The surface this binder covers, on a DUF3617 family protein from Burkholderiales, is a patchwork of strands, loops and a little helix, with oily side chains lying among charged ones. The binder is a 65-residue minibinder that meets it with three strands and the loops around them. All structures and binding outcomes here come from computation, not from measurement.

Target sequence: MKITPLAALAMGIVLSSGASSQDSTRTKLAERHPLVGTWRIDIPELKCFEEYEIRPDGTKSSVSGAERNESEFAISPAPGGTGVYKWTDKITKTNGKPDCSGATATRGHVAVSYVRLHSSGKKFFLCRSEDMKSCFAEVQKVK

Starting binder: PIVDPDSPDFRLRRIQRGDIVYYINTYKNDDGRLVRVTQRYRDPRAYRRGGEYDEPEEVEEEELE

The two are predicted to dock like this:
Amino acid sequence: MKITPLAALAMGIVLSSGASSQDSTRTKLAERHPLVGTWRIDIPELKCFEEYEIRPDGTKSSVSGAERNESEFAISPAPGGTGVYKWTDKITKTNGKPDCSGATATRGHVAVSYVRLHSSGKKFFLCRSEDMKSCFAEVQKVK
Amino acid sequence: PIVDPDSPDFRLRRIQRGDIVYYINTYKNDDGRLVRVTQRYRDPRAYRRGGEYDEPEEVEEEELE
């Protein structure tokens, strides 16, 4: 007679892995997160472009004209569960050179914007508000 | 209400005239009408600085036909 103990490990799969790093300036992403990768904004009026590299460790590199910046970012869902995310971006390093428009960045500057990934996974929009009525950039995936 | 960028009626354009930049957003509202929101900035970098310090100089919203 074999009686198997019923102390089976009921490891409830705790999918509480949404532990963003406690309102730090950095959010870590899964390596296959849709925003991870290289992205580009064309600015044809200035014969220029910007590129971003978004990394799983919550860091981002950006290029704009002669400007080269590093930043740390945090993202969180905007209220309402709509697929819009609040993006907080803090510049941690800059080479101090002019961007496409001739301006320079300030180390320590924090920018807030709202991000909505297009359903194609090949672009996202940057907007001033979560309602998506005040967008200012369409950002395309670079393979 | 939140605008759906997957809609074929959603459009974003950037137009620069000298030091003035316009961001033009078009979308379909809840009544099925096209709406255009035009943001005017005197600083071409304003979109990059989005956040608590950067405000458009002017915002115009109009229904289209």
């Amino acid at each position: 007679m074999k009686i198997t103990p019923l102390a089976a490990l009921a490891m409830g799969i705790v999918l509480s892995s949404g532990a963003s790093s406690q309102d730090s300036t950095r959010t870590k992403l899964a390596e296959r997160h849709p925003l991870v990768g290289t992205w580009r904004i064309d600015i044809p009026e200035l014969k220029c472009f910007e590129e971003y590299e978004i990394r799983p460790d919550g860091t981002k590199s950006s290029v704009s004209g002669a400007e080269r910046n590093e930043s740390e970012f945090a993202i969180s869902p905007a209220p309402g569960g709509t697929g819009v995310y609040k993006w907080t971006d803090k510049i941690t390093k800059t080479n101090g050179k002019p961007d496409c428009s001739g301006a320079t960045a300030t180390r320590g500057h924090v920018a807030v914007s709202y991000v909505r990934l297009h359903s194609s996974g090949k672009k996202f929009f940057l907007c001033r508000s979560e309602d998506m009525k005040s967008c200012f950039a369409e950002v395309q995936k670079v393979k | 209400p939140i605008v759906d960028p997957d809609s074929p009626d959603f459009r974003l354009r950037r137009i620069q005239r000298g030091d003035i930049v316009y961001y033009i957003n078009t979308y379909k509202n809840d009544d099925g009408r096209l709406v255009r929101v035009t943001q005017r900035y005197r600083d071409p970098r304003a979109y990059r600085r989005g956040g608590e310090y950067d405000e458009p100089e002017e915002v115009e919203e109009e229904e289209l036909e």

Each design adds a few mutations to the best design so far, initially the starting binder, and is compared with it. Mutations carry forward only when the design ranks better.

Q: What happens when the binder takes Y27R and D54E?

A: The design ranks worse. On the binder's second strand, R27 still lies against the target's K133, but puts a positive charge beside another where an aromatic ring used to be. Loop residue 54 loses its backbone hydrogen bond to the target's R128, and the binder's N25 loses its bond to the target's C135 backbone. Either mutation could be responsible.

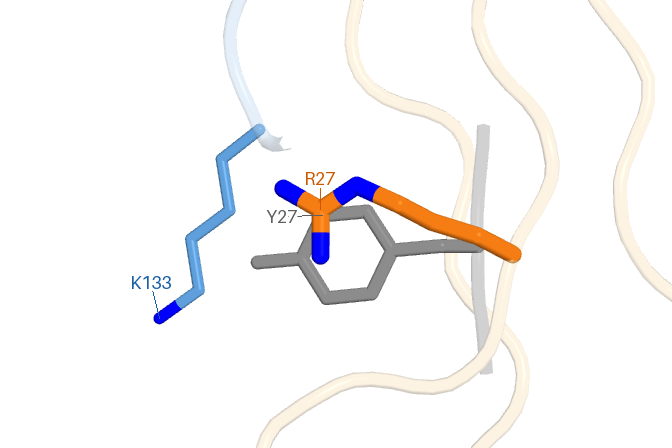
Y27R beside the target's K133, with the old side chain in gray, the new one in orange and target residues in blue. Here and below, any dashes link polar atoms that lie close in one sampled model; only those that persist from model to model count as bonds in the text.

Q: How about N25T with D54S?

A: The ranking is essentially unchanged. Threonine, small and polar like asparagine, keeps the second strand's hydrogen bond to the target's C135 backbone, though it touches less of the neighboring loop. S54 lets go of the target's R128, while the binder's L12 gains contacts that may compensate.

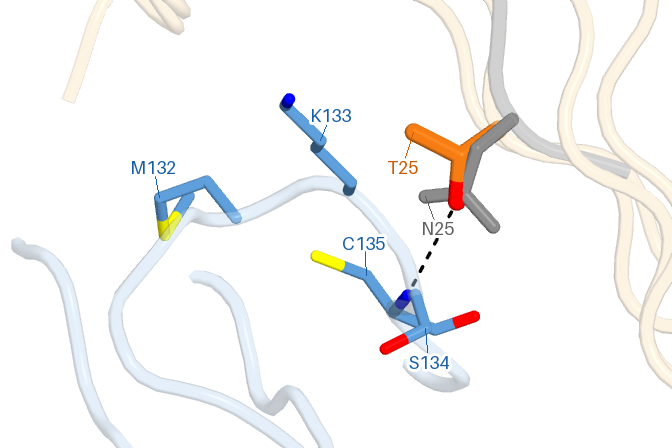
N25T with the target's M132, K133, S134 and C135.

Q: What do Y27P and R45N do together?

A: They are predicted to destabilize the complex severely. P27 touches the target's M132 and K133, and loop residue N45 hydrogen bonds to the target's S101 backbone. However, the binder moves, and its V3 loses a backbone bond to the target's D131. Proline suits strands poorly, which makes it a plausible cause.

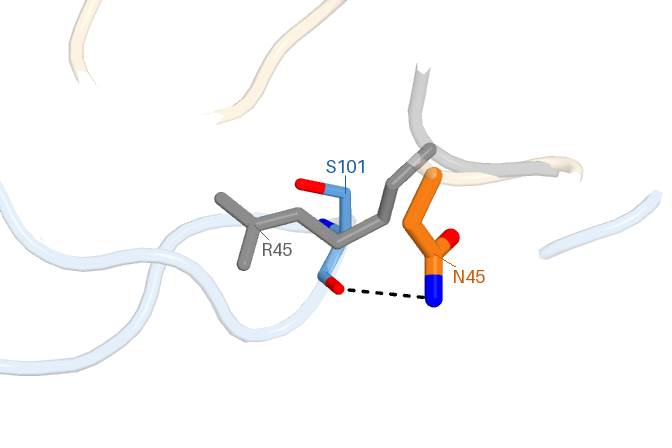
R45N near the target's S101, with the old binder overlaid on the new pose.

Q: How does the binder fare with Y23R, R48N and R49K?

A: The modelled interface deteriorates. On the second strand, R23 stays against the target's F136 and adds a hydrogen bond to its backbone. But N48 gives up salt bridges to the target's E50 and E67, and the binder settles differently. Position 49 makes only glancing contact before and after.

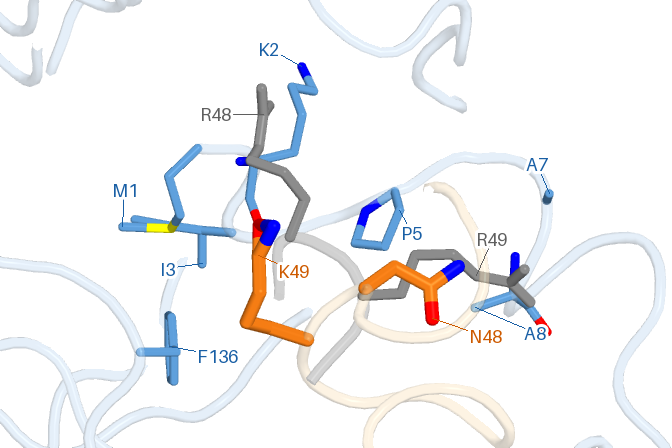
R49K and R48N with the target's M1, K2, I3, P5, A7, A8 and F136, the old binder overlaid on the new pose.

Q: What comes of D4G, F10L and E55A?

A: Affinity is expected to fall sharply. These loop mutations remove the charges that paired with the target's R116 and R128, along with the ring that rested on its F125. The binder can no longer be placed reliably, so the three effects cannot be separated.

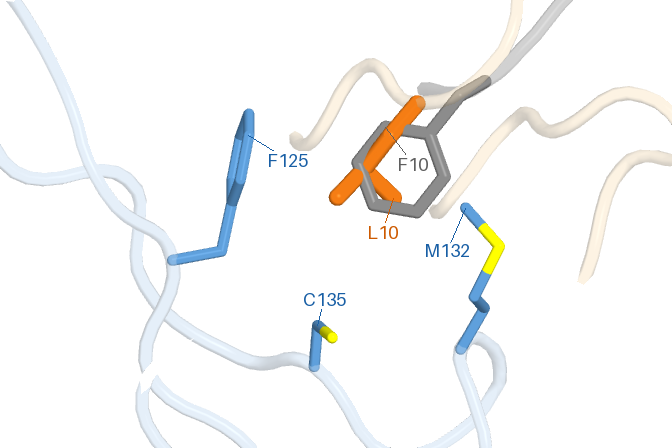
F10L with the target's F125, M132 and C135.

Q: And I2L with N25F?

A: This design is far inferior by the score, and its position on the target is uncertain. The binder's I2 sat against the target's T82 and D131, while N25 bonded to the C135 backbone. Phenylalanine is bulky and cannot make that side-chain bond, as threonine could, although I2L may also contribute.

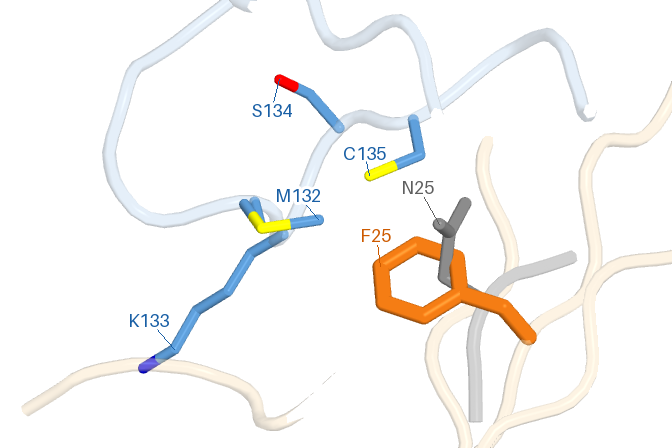
N25F alongside the target's M132 through C135.

Q: What is the effect of R14E and E55Q?

A: The design ranks much worse. R14, on the binder's first strand, formed a salt bridge with the target's E45, and E55 formed one with the target's R128. Reversing one charge and neutralizing the other removes both pairings, which probably explains why the binder shifts.

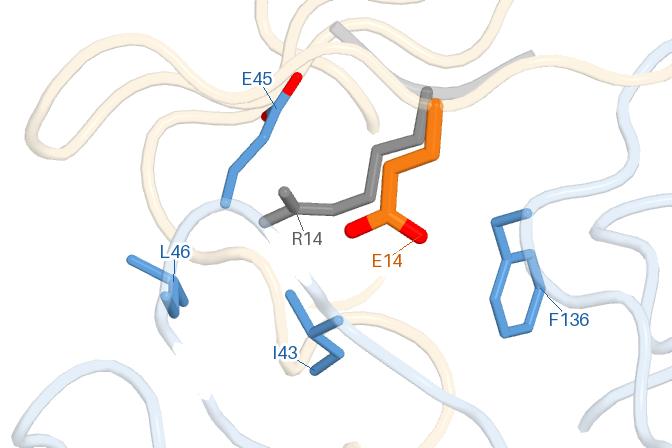
R14E with the target's I43, E45, L46 and F136.

Q: Where do Y47F and G51L leave the design?

A: It ranks about level. Without its hydroxyl, loop residue 47 loses a hydrogen bond to the target's E50 and moves from F136 to I43. L51 trades a backbone bond with the target's V112 for contact with F136. The new hydrophobic contacts may offset the lost bonds.

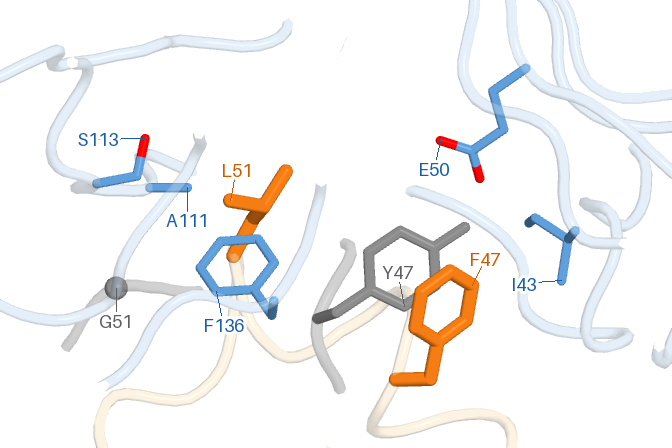
Y47F and G51L with the target's I43, E50, A111, S113 and F136, the old binder overlaid on the new pose.

Q: What follows from I2V, P5T and Y27E?

A: The trio is predicted to destabilize the complex. In the binder's N-terminal loop, V2 keeps its contacts and adds the target's M132, but T5 no longer reaches the target's R116. E27 only grazes the target's K133 despite its opposite charge, hinting that a ring serves better here than a complementary charge.

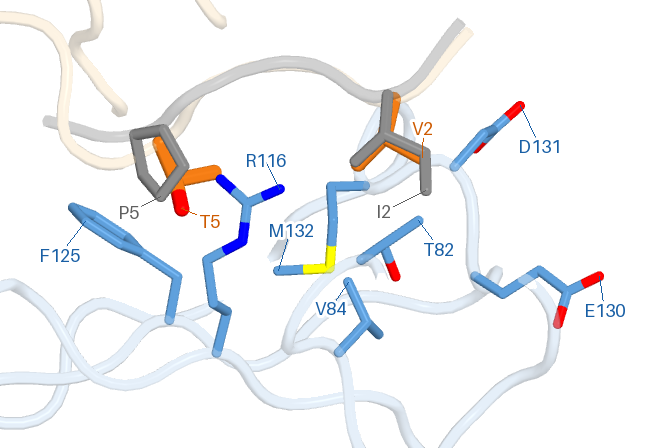
I2V and P5T with the target's T82, V84, R116, F125 and E130 through M132.

Q: How do R45Q and Y47N compare?

A: Expected affinity hardly changes. Q45 leaves the target's S101 and A103, and N47 gives up the target's E50 and F136. Since nothing substantial replaces these contacts, the two loop side chains seem to contribute little.

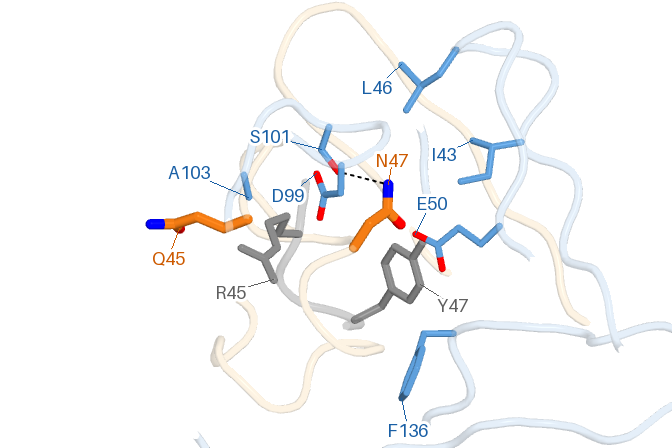
R45Q and Y47N with the target's I43, L46, E50, D99, S101, A103 and F136.

Q: What if the binder carries P5W and Y23R?

A: The modelled interface deteriorates badly, leaving no dependable placement. The binder's P5 nestled among the target's R116, F125 and M132, where tryptophan may be too large. R23 again brings a charge to the position facing the target's hydrophobic F136.

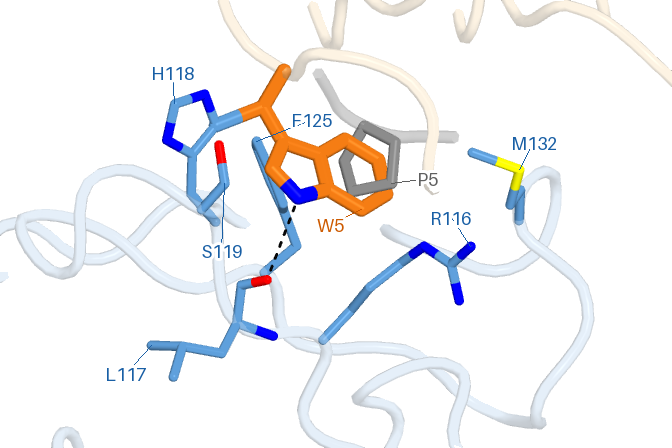
P5W with the target's R116 through S119, F125 and M132.

Q: What about I2H and D4V?

A: The design ranks far worse, and where it would sit is unclear. Histidine replaces the aliphatic side chain against the target's T82, and valine removes the salt bridge to the target's R116. That bridge also vanished harmlessly with N25T and D54S, so its loss is an incomplete explanation.

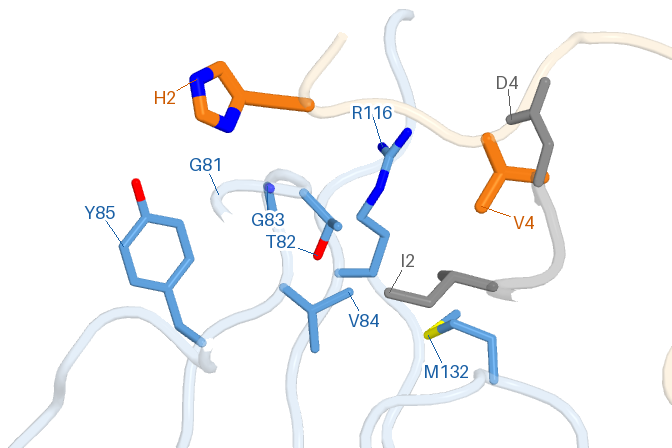
I2H and D4V overlaid on the earlier design's pose, with the target's G81 through Y85, R116 and M132.

Q: How does the complex respond to V3A and Y53P?

A: The pair is predicted to stabilize it. A3 keeps the backbone bond to the target's D131 and the contact with M132, but no longer touches K133. Where Y53 leaned on the target's H109, P53 lies against R128 and F136 and bonds to R128 through its backbone. Proline may hold this loop in a helpful shape, though neither mutation is tested alone. Both carry forward into the new best design so far.

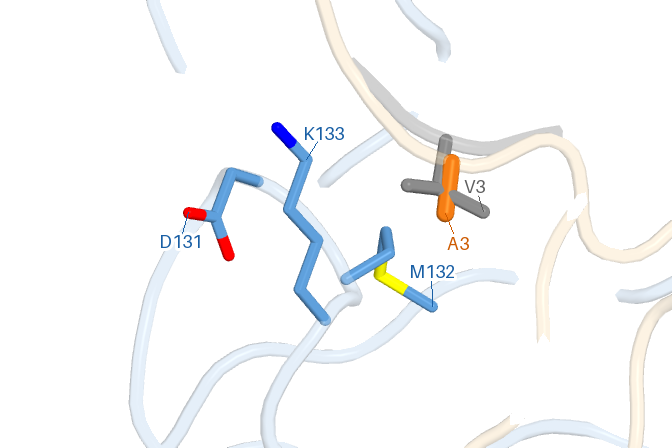
V3A with the target's D131, M132 and K133.

Q: On that background, what do P5Y, Y23D and Q39L do?

A: They are expected to reduce affinity greatly, and no trustworthy pose emerges. Y5 puts a large ring in proline's spot by the target's F125, and D23 puts a charge by its F136. On the third strand, L39 cannot make glutamine's hydrogen bond to the target's C135 backbone. Any of these could hurt.

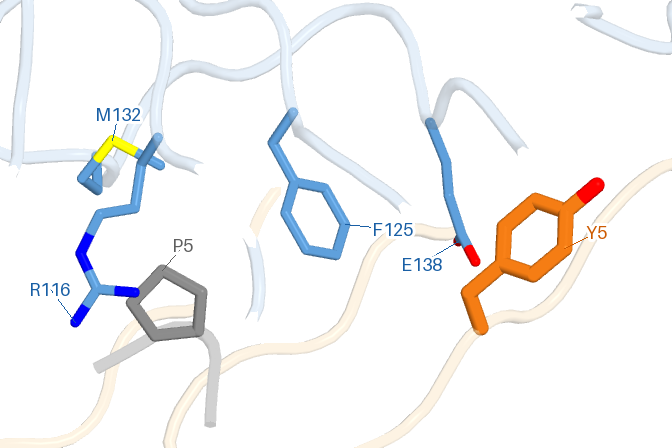
P5Y overlaid on the earlier design's pose, with the target's R116, F125, M132 and E138.

Q: What results from Y23I, Y27F and Y47L?

A: This design is superior by the score. I23 keeps the contact with the target's F136, F27 keeps the one with K133, and L47 largely withdraws from F136. Isoleucine favors strands, and both second-strand positions become more hydrophobic, which may suit their partners. The binder's L12 also reaches the target's E138, while its Y41 loses a bond to R128. The contacts single out no one mutation, and all three join the best design so far.

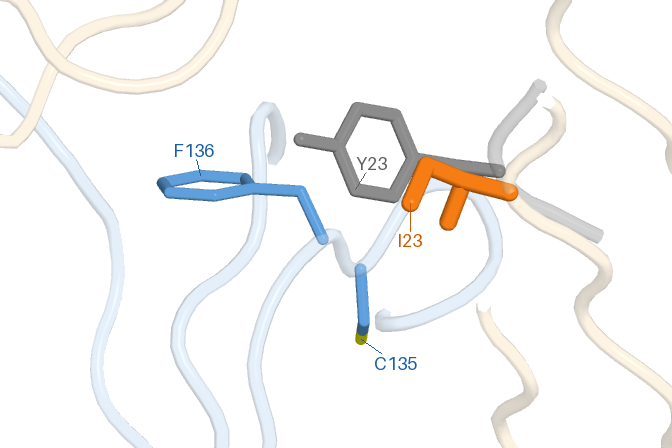
Y23I with the target's C135 and F136.

Q: How do D43K, R49T and G51D play out?

A: The design ranks worse. Binder position 43 stays clear of the target, and T49 gains backbone bonds to the target's Y52 and K60. D51 brings a charge near the target's nonpolar I91 and A111 without finding a partner. That may cost something, as may the binder's N25 slipping off the target's K133 and S134.

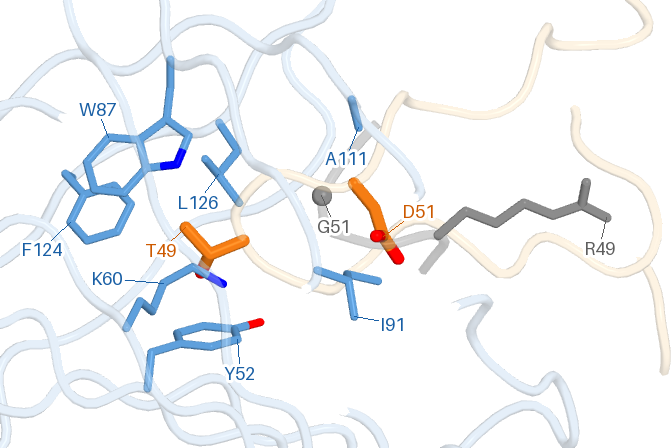
R49T and G51D with the target's Y52, K60, W87, I91, A111, F124 and L126, the old binder overlaid on the new pose.

Q: What happens with L12Y, G50R and E55R?

A: Affinity is expected to drop. On the first strand, Y12 adds a hydrogen bond to the target's F136 backbone, and R50 forms a salt bridge with the target's E67. But R55 now faces the target's R128 with a like charge, and the binder's Q39 loses its bond to C135. Those losses probably outweigh the gains.

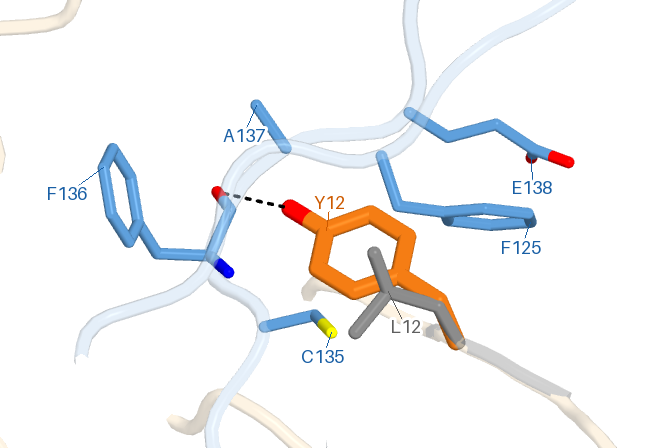
L12Y with the target's F125 and C135 through E138.

Q: What do A3V and P53Y, which restore two starting residues, do?

A: The design ranks far worse. V3 regains the target's K133, but Y53 keeps only F136 and loses proline's contact and backbone bond with R128. This supports the value of A3 and P53 as a pair, without showing which matters more.

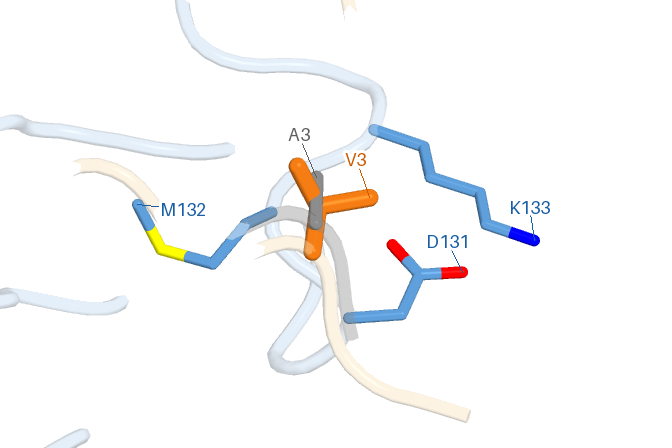
A3V with the target's D131, M132 and K133.

Q: And I2V, G51D and E52P?

A: They are predicted to destabilize the complex strongly. V2 touches the same target residues as isoleucine, and D51 again finds no partner. P52 loses glutamate's hydrogen bond to the target's V112 backbone, and neighboring P53 no longer rests against R128. A distorted loop is a plausible explanation.

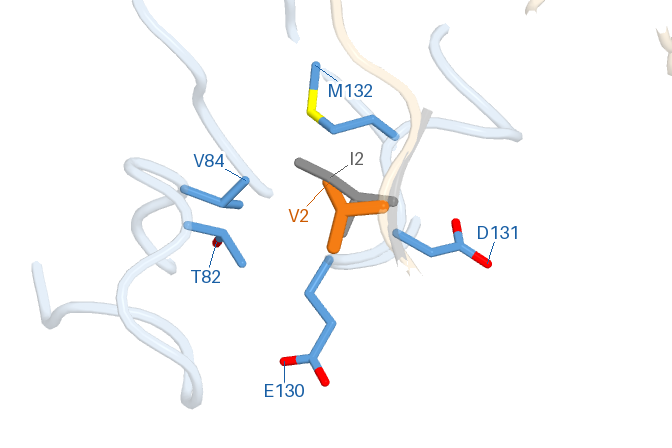
I2V with the target's T82, V84, E130, D131 and M132.

The best design overall carries V3A, Y23I, Y27F, Y47L and Y53P. It ranks far better than the starting binder, and its interface is predicted with confidence.

Final binder: PIADPDSPDFRLRRIQRGDIVYIINTFKNDDGRLVRVTQRYRDPRALRRGGEPDEPEEVEEEELE

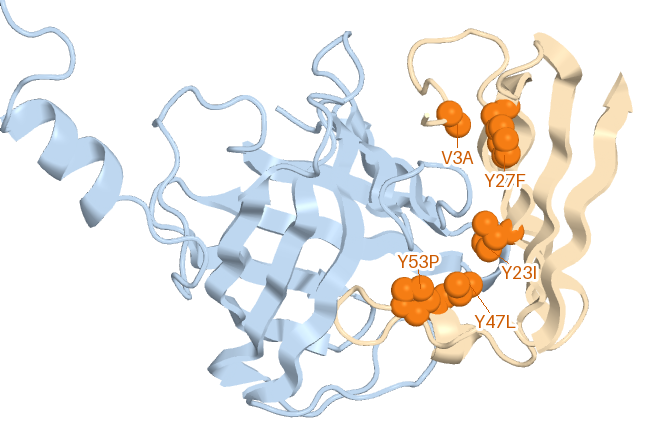
The whole final complex, with the target in pale blue, the binder in pale orange and the changed side chains as orange spheres.

So what does this target want? The predictions favor a binder that covers the target's D131 to E138 stretch and neighboring F125. On the binder's strands, that means hydrophobic L12 and I23 against the target's F136, an aromatic ring at 27 against K133, and polar side chains at 25 (asparagine or threonine) and 39 (glutamine) bonding to the C135 backbone. In the binder's N-terminal loop, I2, A3, P5 and F10 gather around the target's M132.

Around that center, the predictions favor a positive binder residue at 14 for the target's E45, glutamate at 52 for its V112 backbone, and proline at 53 with a negative residue at 55 for its R128. Binder position 47 tolerates varied side chains.

Because mutations came in groups, the warnings are inferences. The predictions disfavor charges at binder positions 23 and 27, bulky rings at 5 and 25, proline at 27 or 52, aspartate at 51, and losing the charges at 14 and 55. Every design that replaces the binder's I2 or D4 also ranks worse.